# Side-chain substitutions in a nanobody designed against ClpS

The target was ClpS from Mycoplana, an adapter protein that delivers substrates to the ATP-dependent Clp protease. The binder was a 119-residue nanobody (VHH).

Target sequence: MSNKDTAVSPKAAAKLQRPRLYKVILINDDYTPREFVILVLRAVFRMSEDAGYRVMMTAHKMGTCVVVVCARDIAETKATEAVDLAKEAGFPLLFTTEPEG

Starting nanobody sequence: EVQLVESGGGLVQPGGSLRLSCAASGRTSIISLFGWFRQAPGQEREFVALINRDDDNADYSDSAKGRFTISRDNAKNTVYLQMNSLKPEDTGVYFCAAFRLGPRLRVYWGQGTQVTVSS

The predicted pose of the binder on its target:
């Protein structure tokens, strides 16, 4: 948590004290096998097989899909874990993080 | 642990066929996906095919579609790759892979079997 503003109102300060949430976003690619994407979603993001399928299909159709919204450190850790698992298998599967809102 | 042993590689002429086998042993009940990968000299290992253990859903690389078929015999804990219409570009070491779904995803690799496609 970073406070870049030096003079904030009590309302702004209260907002800054709550952790800013981050989206983890699955990026579609043409090379990663469908079954592997679902496996990663189940393993790293604890999705059911059906939920993983729906996320994978949304990314396929729309180019991206939000996987989860959580605290920054959790989002970055899970995105890194997922990408590292894909790299071990030799796939270009990508999860990114960005602030919500 | 899981051990994987590939067999069935060899020398074949272009247009020929080979059937690779991968015998899995150890804690095979924890495996969720099986796959075949290959590596030509000086190149990175590349995906060929994957198969789901539970529902026989399969994925193929573009180079394998229409020519290769992955299959599984659950009773024998064996995964197969039927390779038809082989091309010199298919030459390489073929590795079996097994993917565990558990507290942590893990990939197990076999030692590989050589496939050589040449006149």
């Amino acid at each position: 948590m970073s406070n870049k503003d030096t003079a904030v109102s009590p309302k702004a300060a209260a907002k800054l004290q709550r952790p800013r949430l981050y989206k983890v976003i699955l990026i579609n690619d043409d090379y990663t096998p469908r079954e592997f994407v679902i496996l990663v979603l189940r393993a790293v993001f604890r999705m059911s097989e059906d939920a993983g399928y729906r996320v994978m299909m949304t990314a396929h159709k729309m180019g991206t899909c939000v996987v989860v919204v959580c605290a920054r450190d959790i989002a970055e850790t899970k995105a890194t874990e997922a990408v590292d698992l894909a790299k071990e298998a030799g796939f270009p599967l990508l999860f990114t993080t960005e602030p919500e809102g | 642990e899981v051990q994987l042993v590939e067999s069935g590689g060899g020398l074949v002429q272009p247009g020929g066929s080979l059937r690779l086998s991968c015998a899995a042993s150890g804690r095979t009940s924890i495996i969720s996906l099986f796959g075949w990968f290959r590596q030509a000299p000086g190149q990175e290992r590349e995906f060929v095919a994957l198969i789901n253990r539970d529902d026989d859903n399969a994925d193929y690389s573009d180079s394998a579609k229409g020519r290769f078929t992955i299959s599984r015999d659950n009773a024998k804990n064996t995964v197969y790759l039927q390779m038809n219409s082989l091309k010199p570009e298919d030459t390489g070491v073929y590795f079996c892979a097994a993917f565990r779904l558990g507290p942590r995803l893990r990939v197990y690799w076999g030692q590989g079997t050589q496939v050589t496609v040449s006149s």

The site was mostly helical, comprising target residues R34, E35, F36, L39, R42, A43, E49, L85, E88 and A89, with P33 and F91 in loops. Positions are numbered sequentially along each chain, without an antibody numbering scheme.

All structures were modelled, and each substitution's effect came from comparing predicted interfaces, so nothing here was measured. Each candidate was built from the best design so far, called the parent, and compared with it.

## L to F at position 33

In CDR1 of the starting nanobody, L33 rested against the target's E35 and L39. With phenylalanine there, the candidate scored far below the parent. The model could not place it on the target with confidence, leaving no contacts to interpret. A rigid ring may have been too bulky for the space.

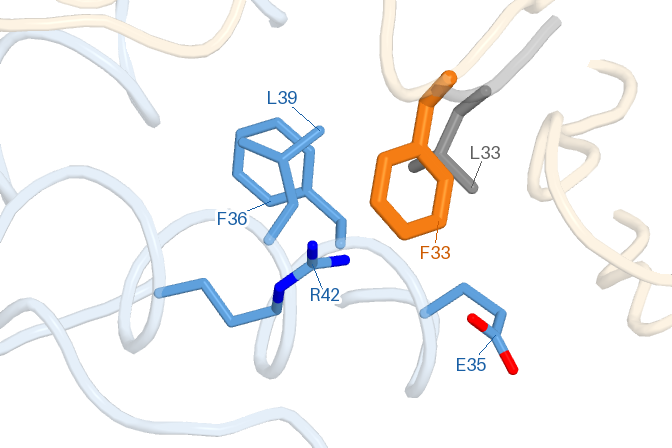
L to F at binder position 33, with the old side chain in gray, the new one in orange, and target residues E35, F36, L39 and R42 in blue. Only one of the repeated predictions is pictured each time, with dashes for its possible hydrogen bonds; the discussion ignores those that don't recur across predictions.

## V to L at position 107

V107, in CDR3, touched the target's E88. Leucine made predicted binding stronger, and this candidate became the parent. L107 contacted both E88 and A89, although the binder's F99 lost its own contact with A89. The longer side chain probably covered more of this helix, where alanine offers a small nonpolar surface.

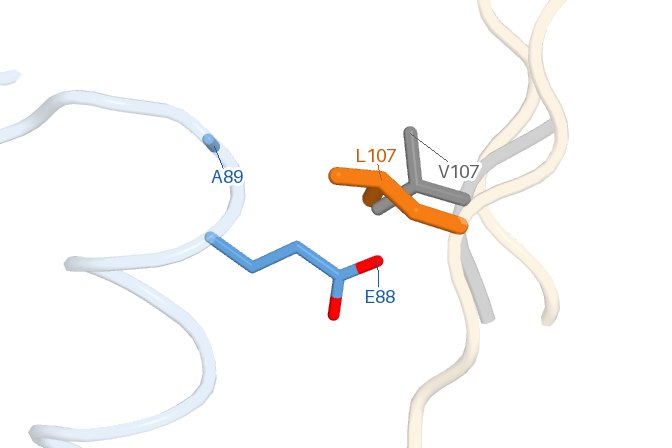
V to L at binder position 107, beside target E88 and A89.

## N to S at position 57

N57 in CDR2 lay against the target's E35. The serine candidate scored level with the parent and was not kept. S57 still touched E35, suggesting that either small polar residue could serve here.

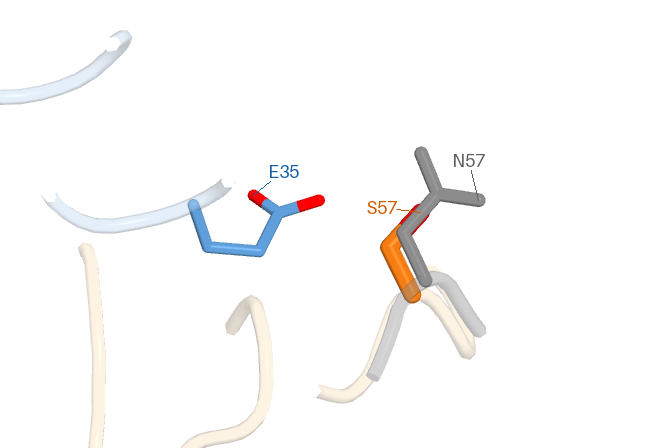
N to S at binder position 57, with target E35.

## L to F at position 33, with L107 present

Phenylalanine was tried again, now on the parent carrying L107, where L33 still contacted target E35 and L39. The predicted effect was strongly negative. Once more no reliable binding arrangement emerged, so the change in CDR3 had not made the ring acceptable.

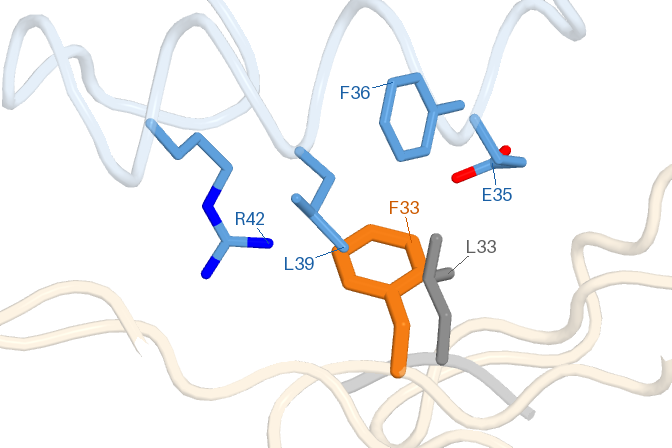
L to F at binder position 33, among target E35, F36, L39 and R42.

## P to T at position 103

P103 in CDR3 only grazed the target's A43 and R46. The threonine candidate came out ahead in the prediction and became the parent. T103 made just a faint contact with R46, so its own contacts did not explain the gain. Elsewhere, the binder's S32 now touched target L39. Removing proline's backbone constraint may have let the loops settle differently.

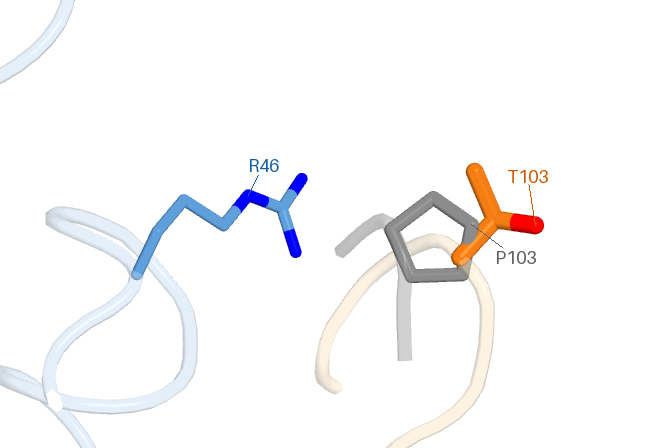
P to T at binder position 103, near target R46.

## L to V at position 107

L107 lay across target E88 and A89, and this substitution restored the starting valine while keeping T103. The candidate was expected to be a much weaker binder. V107 reached only E88, and the binder's S32 came away from target L39. This supported the idea that leucine's extra reach mattered.

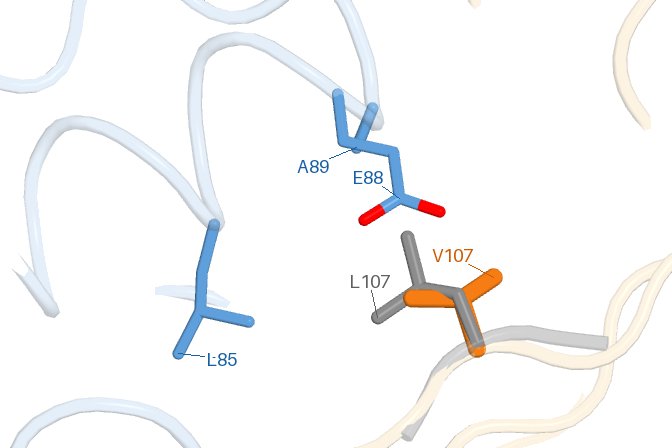
L to V at binder position 107, with target L85, E88 and A89.

## N to Y at position 52

N52 in CDR2 formed a hydrogen bond to the target's E35. Tyrosine put the candidate far behind in the prediction, and the modelled complex was too uncertain to read. Tyrosine can also donate a hydrogen bond, but its hydroxyl sits beyond a large ring, which may not have fitted where the compact amide did.

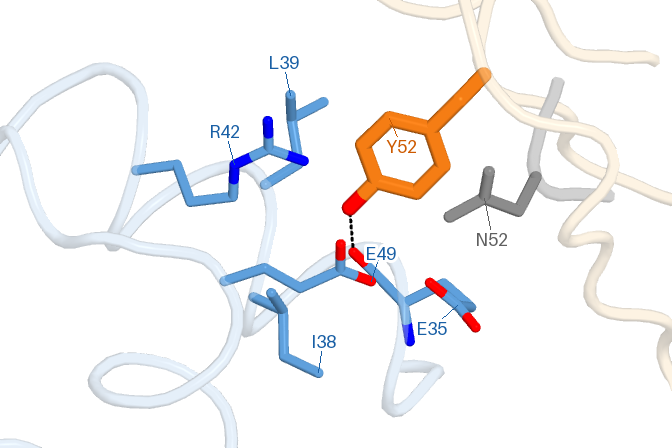
N to Y at binder position 52, with target E35, I38, L39, R42 and E49.

## F to L at position 99

F99 in CDR3 sat on a nonpolar patch formed by target F36, L39 and A89. With leucine, predicted binding was much weaker. L99 retained F36 and L39 but no longer touched A89. Hydrophobicity alone was apparently insufficient, and the position probably needed the bulk and flat face of an aromatic ring.

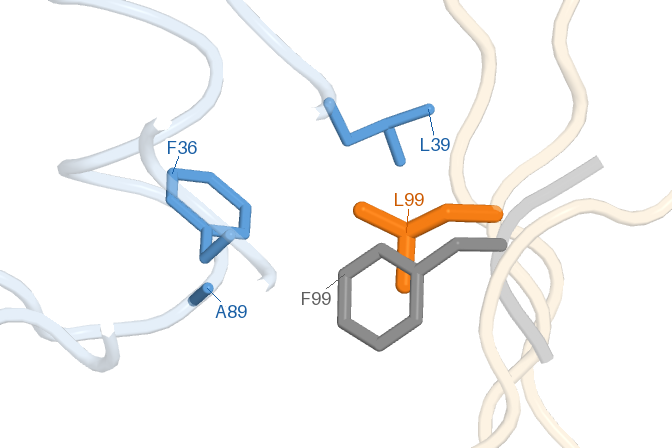
F to L at binder position 99, against target F36, L39 and A89.

## L to I at position 105

L105 in CDR3 contacted target L39, A43 and L85. The isoleucine candidate scored below the parent. I105 kept A43 and L85 but lost L39, as did the binder's S32. Isoleucine has the same volume as leucine but branches nearer the backbone, which likely made it a poorer shape for spanning these residues.

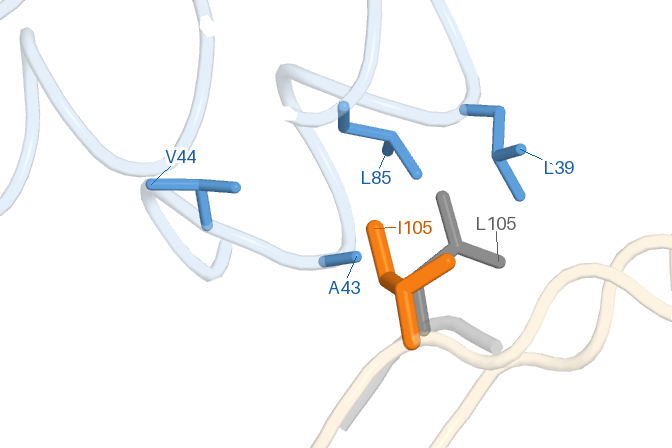
L to I at binder position 105, with target L39, A43, V44 and L85.

## D to S at position 59

D59 in CDR2 nestled against target P33, R34 and E35 and hydrogen-bonded to the backbone of R34 and E35. Serine had a negative predicted effect. S59 made only a hydrogen bond to E35, while the binder's N52 and N57 both lost their interactions with that glutamate. Backbone NH groups at the start of a helix are good partners for a carboxylate, so aspartate probably capped this helix and steadied CDR2.

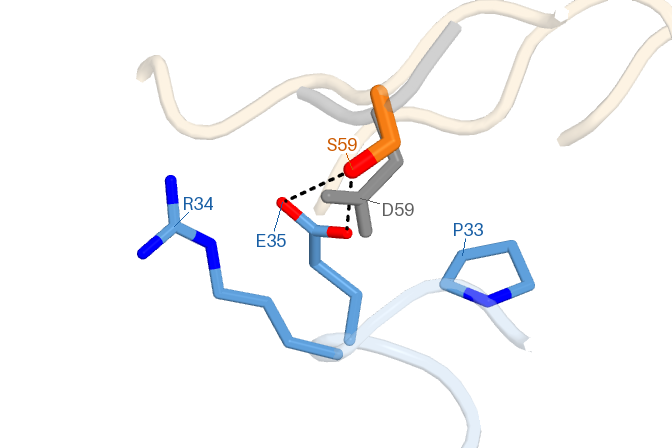
D to S at binder position 59, next to target P33, R34 and E35.

## R to Y at position 104

R104 in CDR3 had no consistent contact with the target. Changing it to tyrosine left predicted binding essentially unchanged, and the parent was retained. Y104 found no lasting partner either, which probably explained why such different chemistry mattered so little.

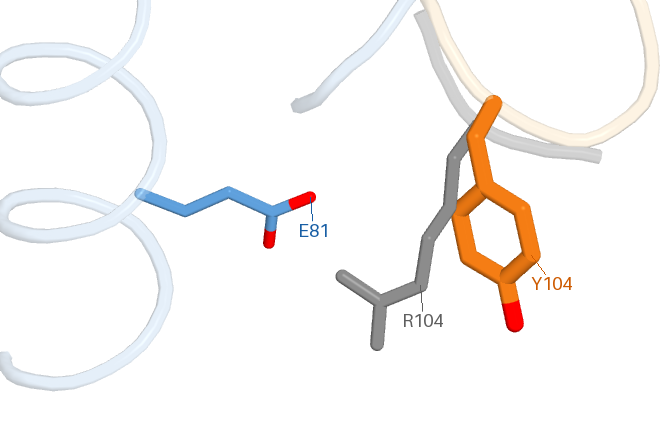
R to Y at binder position 104, with target E81.

## D to G at position 55

D55 in CDR2 placed a negative charge near the target's acidic E35 and E49. The glycine candidate came out about even in the prediction and was not carried forward. G55 had no persistent target contact, and the binder's N52 lost its hydrogen bond to E35. Any relief from repulsion may have been offset by that loss, or the repulsion may have been minor.

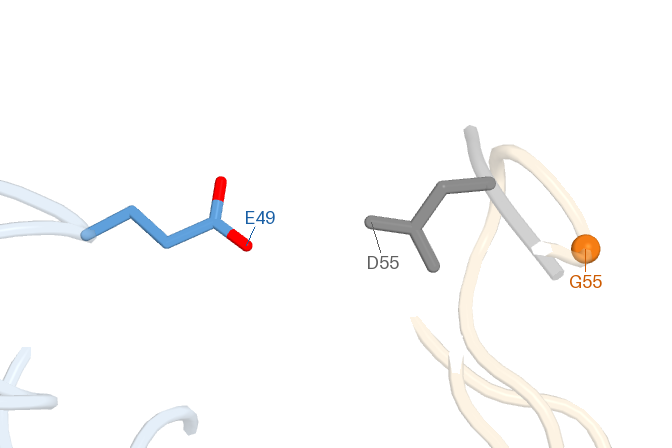
D to G at binder position 55, with target E49.

## S to D at position 32

S32 in CDR1 touched the target's L39. The aspartate candidate was expected to be a weaker binder. D32 kept that contact and added a salt bridge to target R42, so the contacts alone did not account for the result. Stripping water from a carboxylate beside a leucine may have cost more than the ion pair returned.

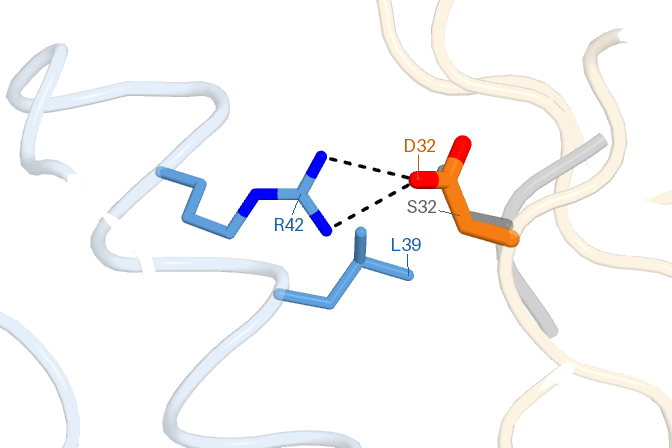
S to D at binder position 32, beside target L39 and R42.

## L to V at position 33

Here L33, the CDR1 residue against target E35 and L39, was replaced by the smaller valine. The candidate scored far below the parent. V33 touched only L39, and the neighboring S32 lost its contact with that leucine. Since both a larger and a smaller residue had fared badly, the position seemed to demand a close fit.

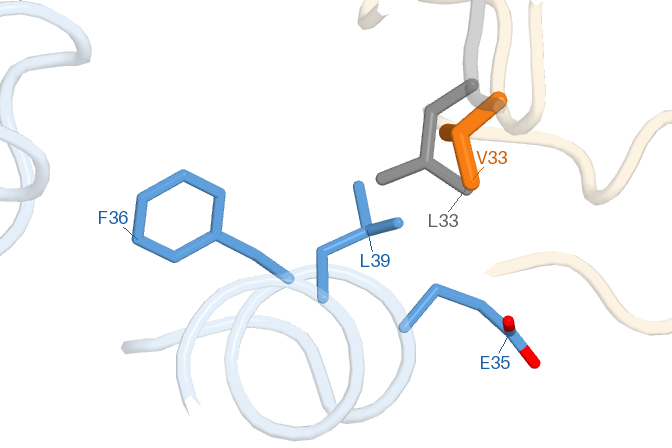
L to V at binder position 33, with target E35, F36 and L39.

## D to G at position 59

This substitution removed the side chain of D59, which met target P33, R34 and E35 and bonded to the backbone there. The predicted effect was strongly negative. G59 merely brushed E35, the binder's N52 and N57 disengaged from E35, and S32 left target L39. The results suggested that serine had preserved a little of aspartate's anchoring role and glycine almost none.

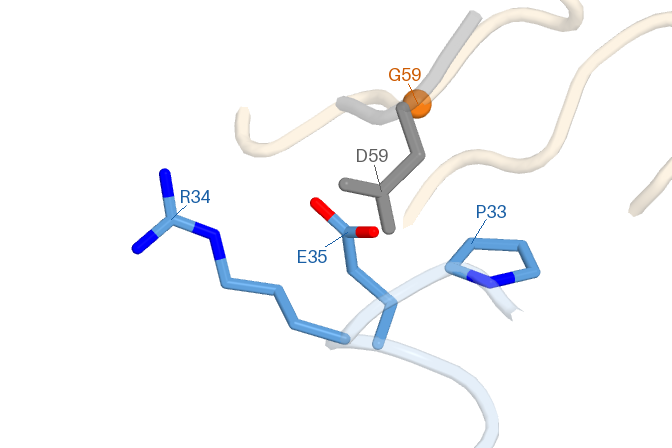
D to G at binder position 59, near target P33, R34 and E35.

## L to I at position 33

Isoleucine changed the branching but not the size of L33, which contacted target E35 and L39. Predicted binding was much weaker. I33 touched the same residues, so the contacts gave no explanation. Taken with phenylalanine and valine, this pointed to a need for leucine's particular shape, either against the target or within CDR1 itself.

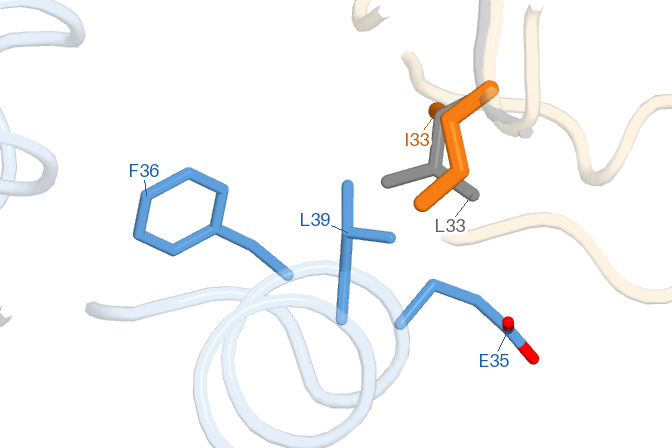
L to I at binder position 33, among target E35, F36 and L39.

## L to N at position 101

L101 in CDR3 lay along target L39, R42 and A43. With asparagine, the candidate fell far behind in the prediction. N101 made only a glancing contact with L39, and the binder's S32 lost L39 too. A polar amide was probably a poor match for a surface of leucine, alanine and the nonpolar stem of arginine.

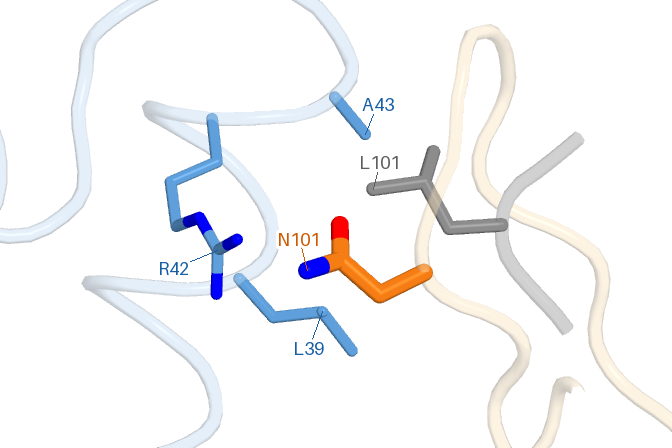
L to N at binder position 101, with target L39, R42 and A43.

## F to W at position 99

Tryptophan enlarged the ring at position 99, where phenylalanine contacted target F36, L39 and A89. The candidate scored above the parent and replaced it. W99 touched F36 and L39 but not A89, just as leucine had, so losing A89 could not by itself explain the earlier setback.

The surrounding contacts also shifted. The binder's L33 gained target F36, framework F37 gained A89, and N52 formed a hydrogen bond to E49, while L101 gave up L39 and R42. The broader ring likely filled the patch better and reseated its neighbors.

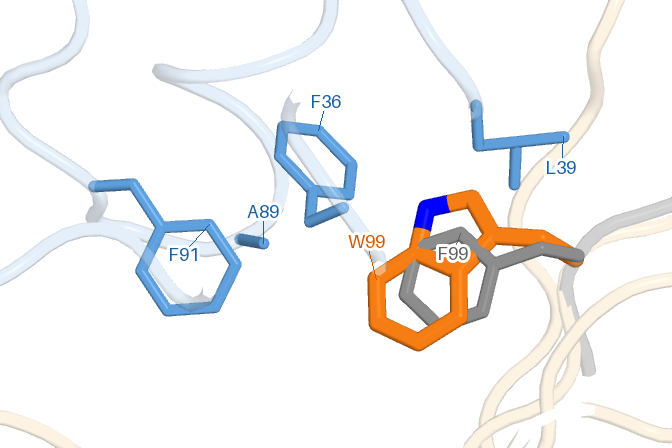
F to W at binder position 99, with target F36, L39, A89 and F91.

## L to H at position 107

In the parent carrying W99, L107 still covered target E88 and A89. The histidine candidate came out behind in the prediction and was dropped. H107 touched only A89. The binder's L101 regained target R42, but S32 lost L39 and F37 lost A89. Of the residues tried here, only leucine spanned both E88 and A89, which may explain its advantage.

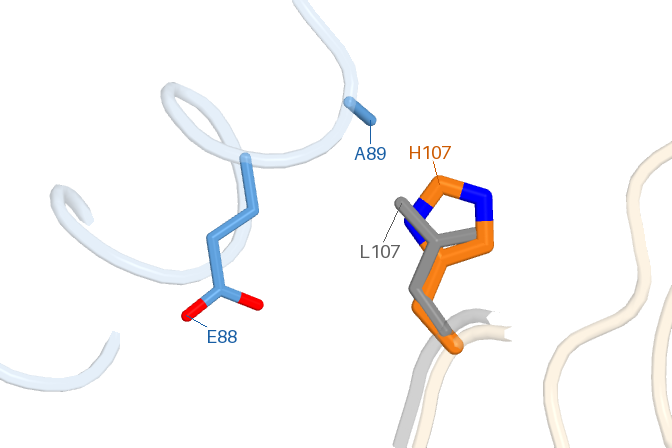
L to H at binder position 107, beside target E88 and A89.

## The resulting design

The best design carried three substitutions, all in CDR3: F to W at position 99, P to T at position 103 and V to L at position 107. It scored far above the starting nanobody, and its interface was predicted with confidence.

Final nanobody sequence: EVQLVESGGGLVQPGGSLRLSCAASGRTSIISLFGWFRQAPGQEREFVALINRDDDNADYSDSAKGRFTISRDNAKNTVYLQMNSLKPEDTGVYFCAAWRLGTRLRLYWGQGTQVTVSS

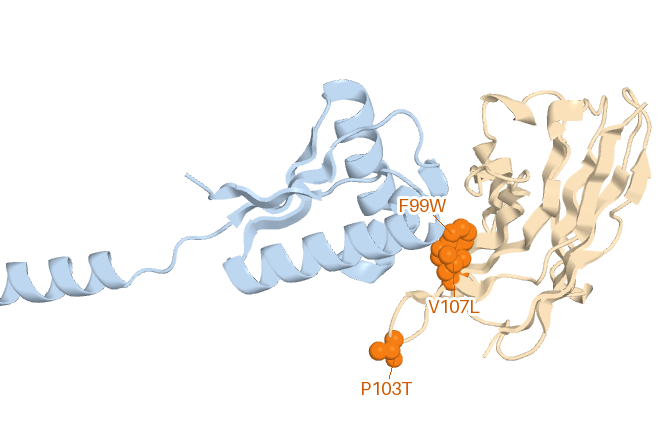
The whole final complex, with the target in pale blue, the binder in pale orange, and side chains that differ from the start as orange spheres.

## What the predictions favor against ClpS

The predictions favored closely fitted nonpolar side chains over the target's F36, L39, A43, L85 and A89. Binder position 99 wanted a large aromatic, with tryptophan the best tried. Leucine was preferred at positions 33, 101, 105 and 107, and threonine over proline at 103. Framework F37 and F47 covered target F91, and F47 and L50 met P33, but these positions were not varied.

At the polar edge, the predictions favored aspartate at binder position 59, bonded to the backbone of target R34 and E35, and a compact asparagine at 52, bonded to E35 and E49. Positions 55, 57 and 104 each tolerated the one alternative tried.

The changes to avoid were swapping the interface leucines for β-branched, aromatic or polar residues, shrinking positions 59 or 99, and placing a large ring at 52. Aspartate at position 32 was also disfavored, even though it formed a modelled salt bridge with the target's R42.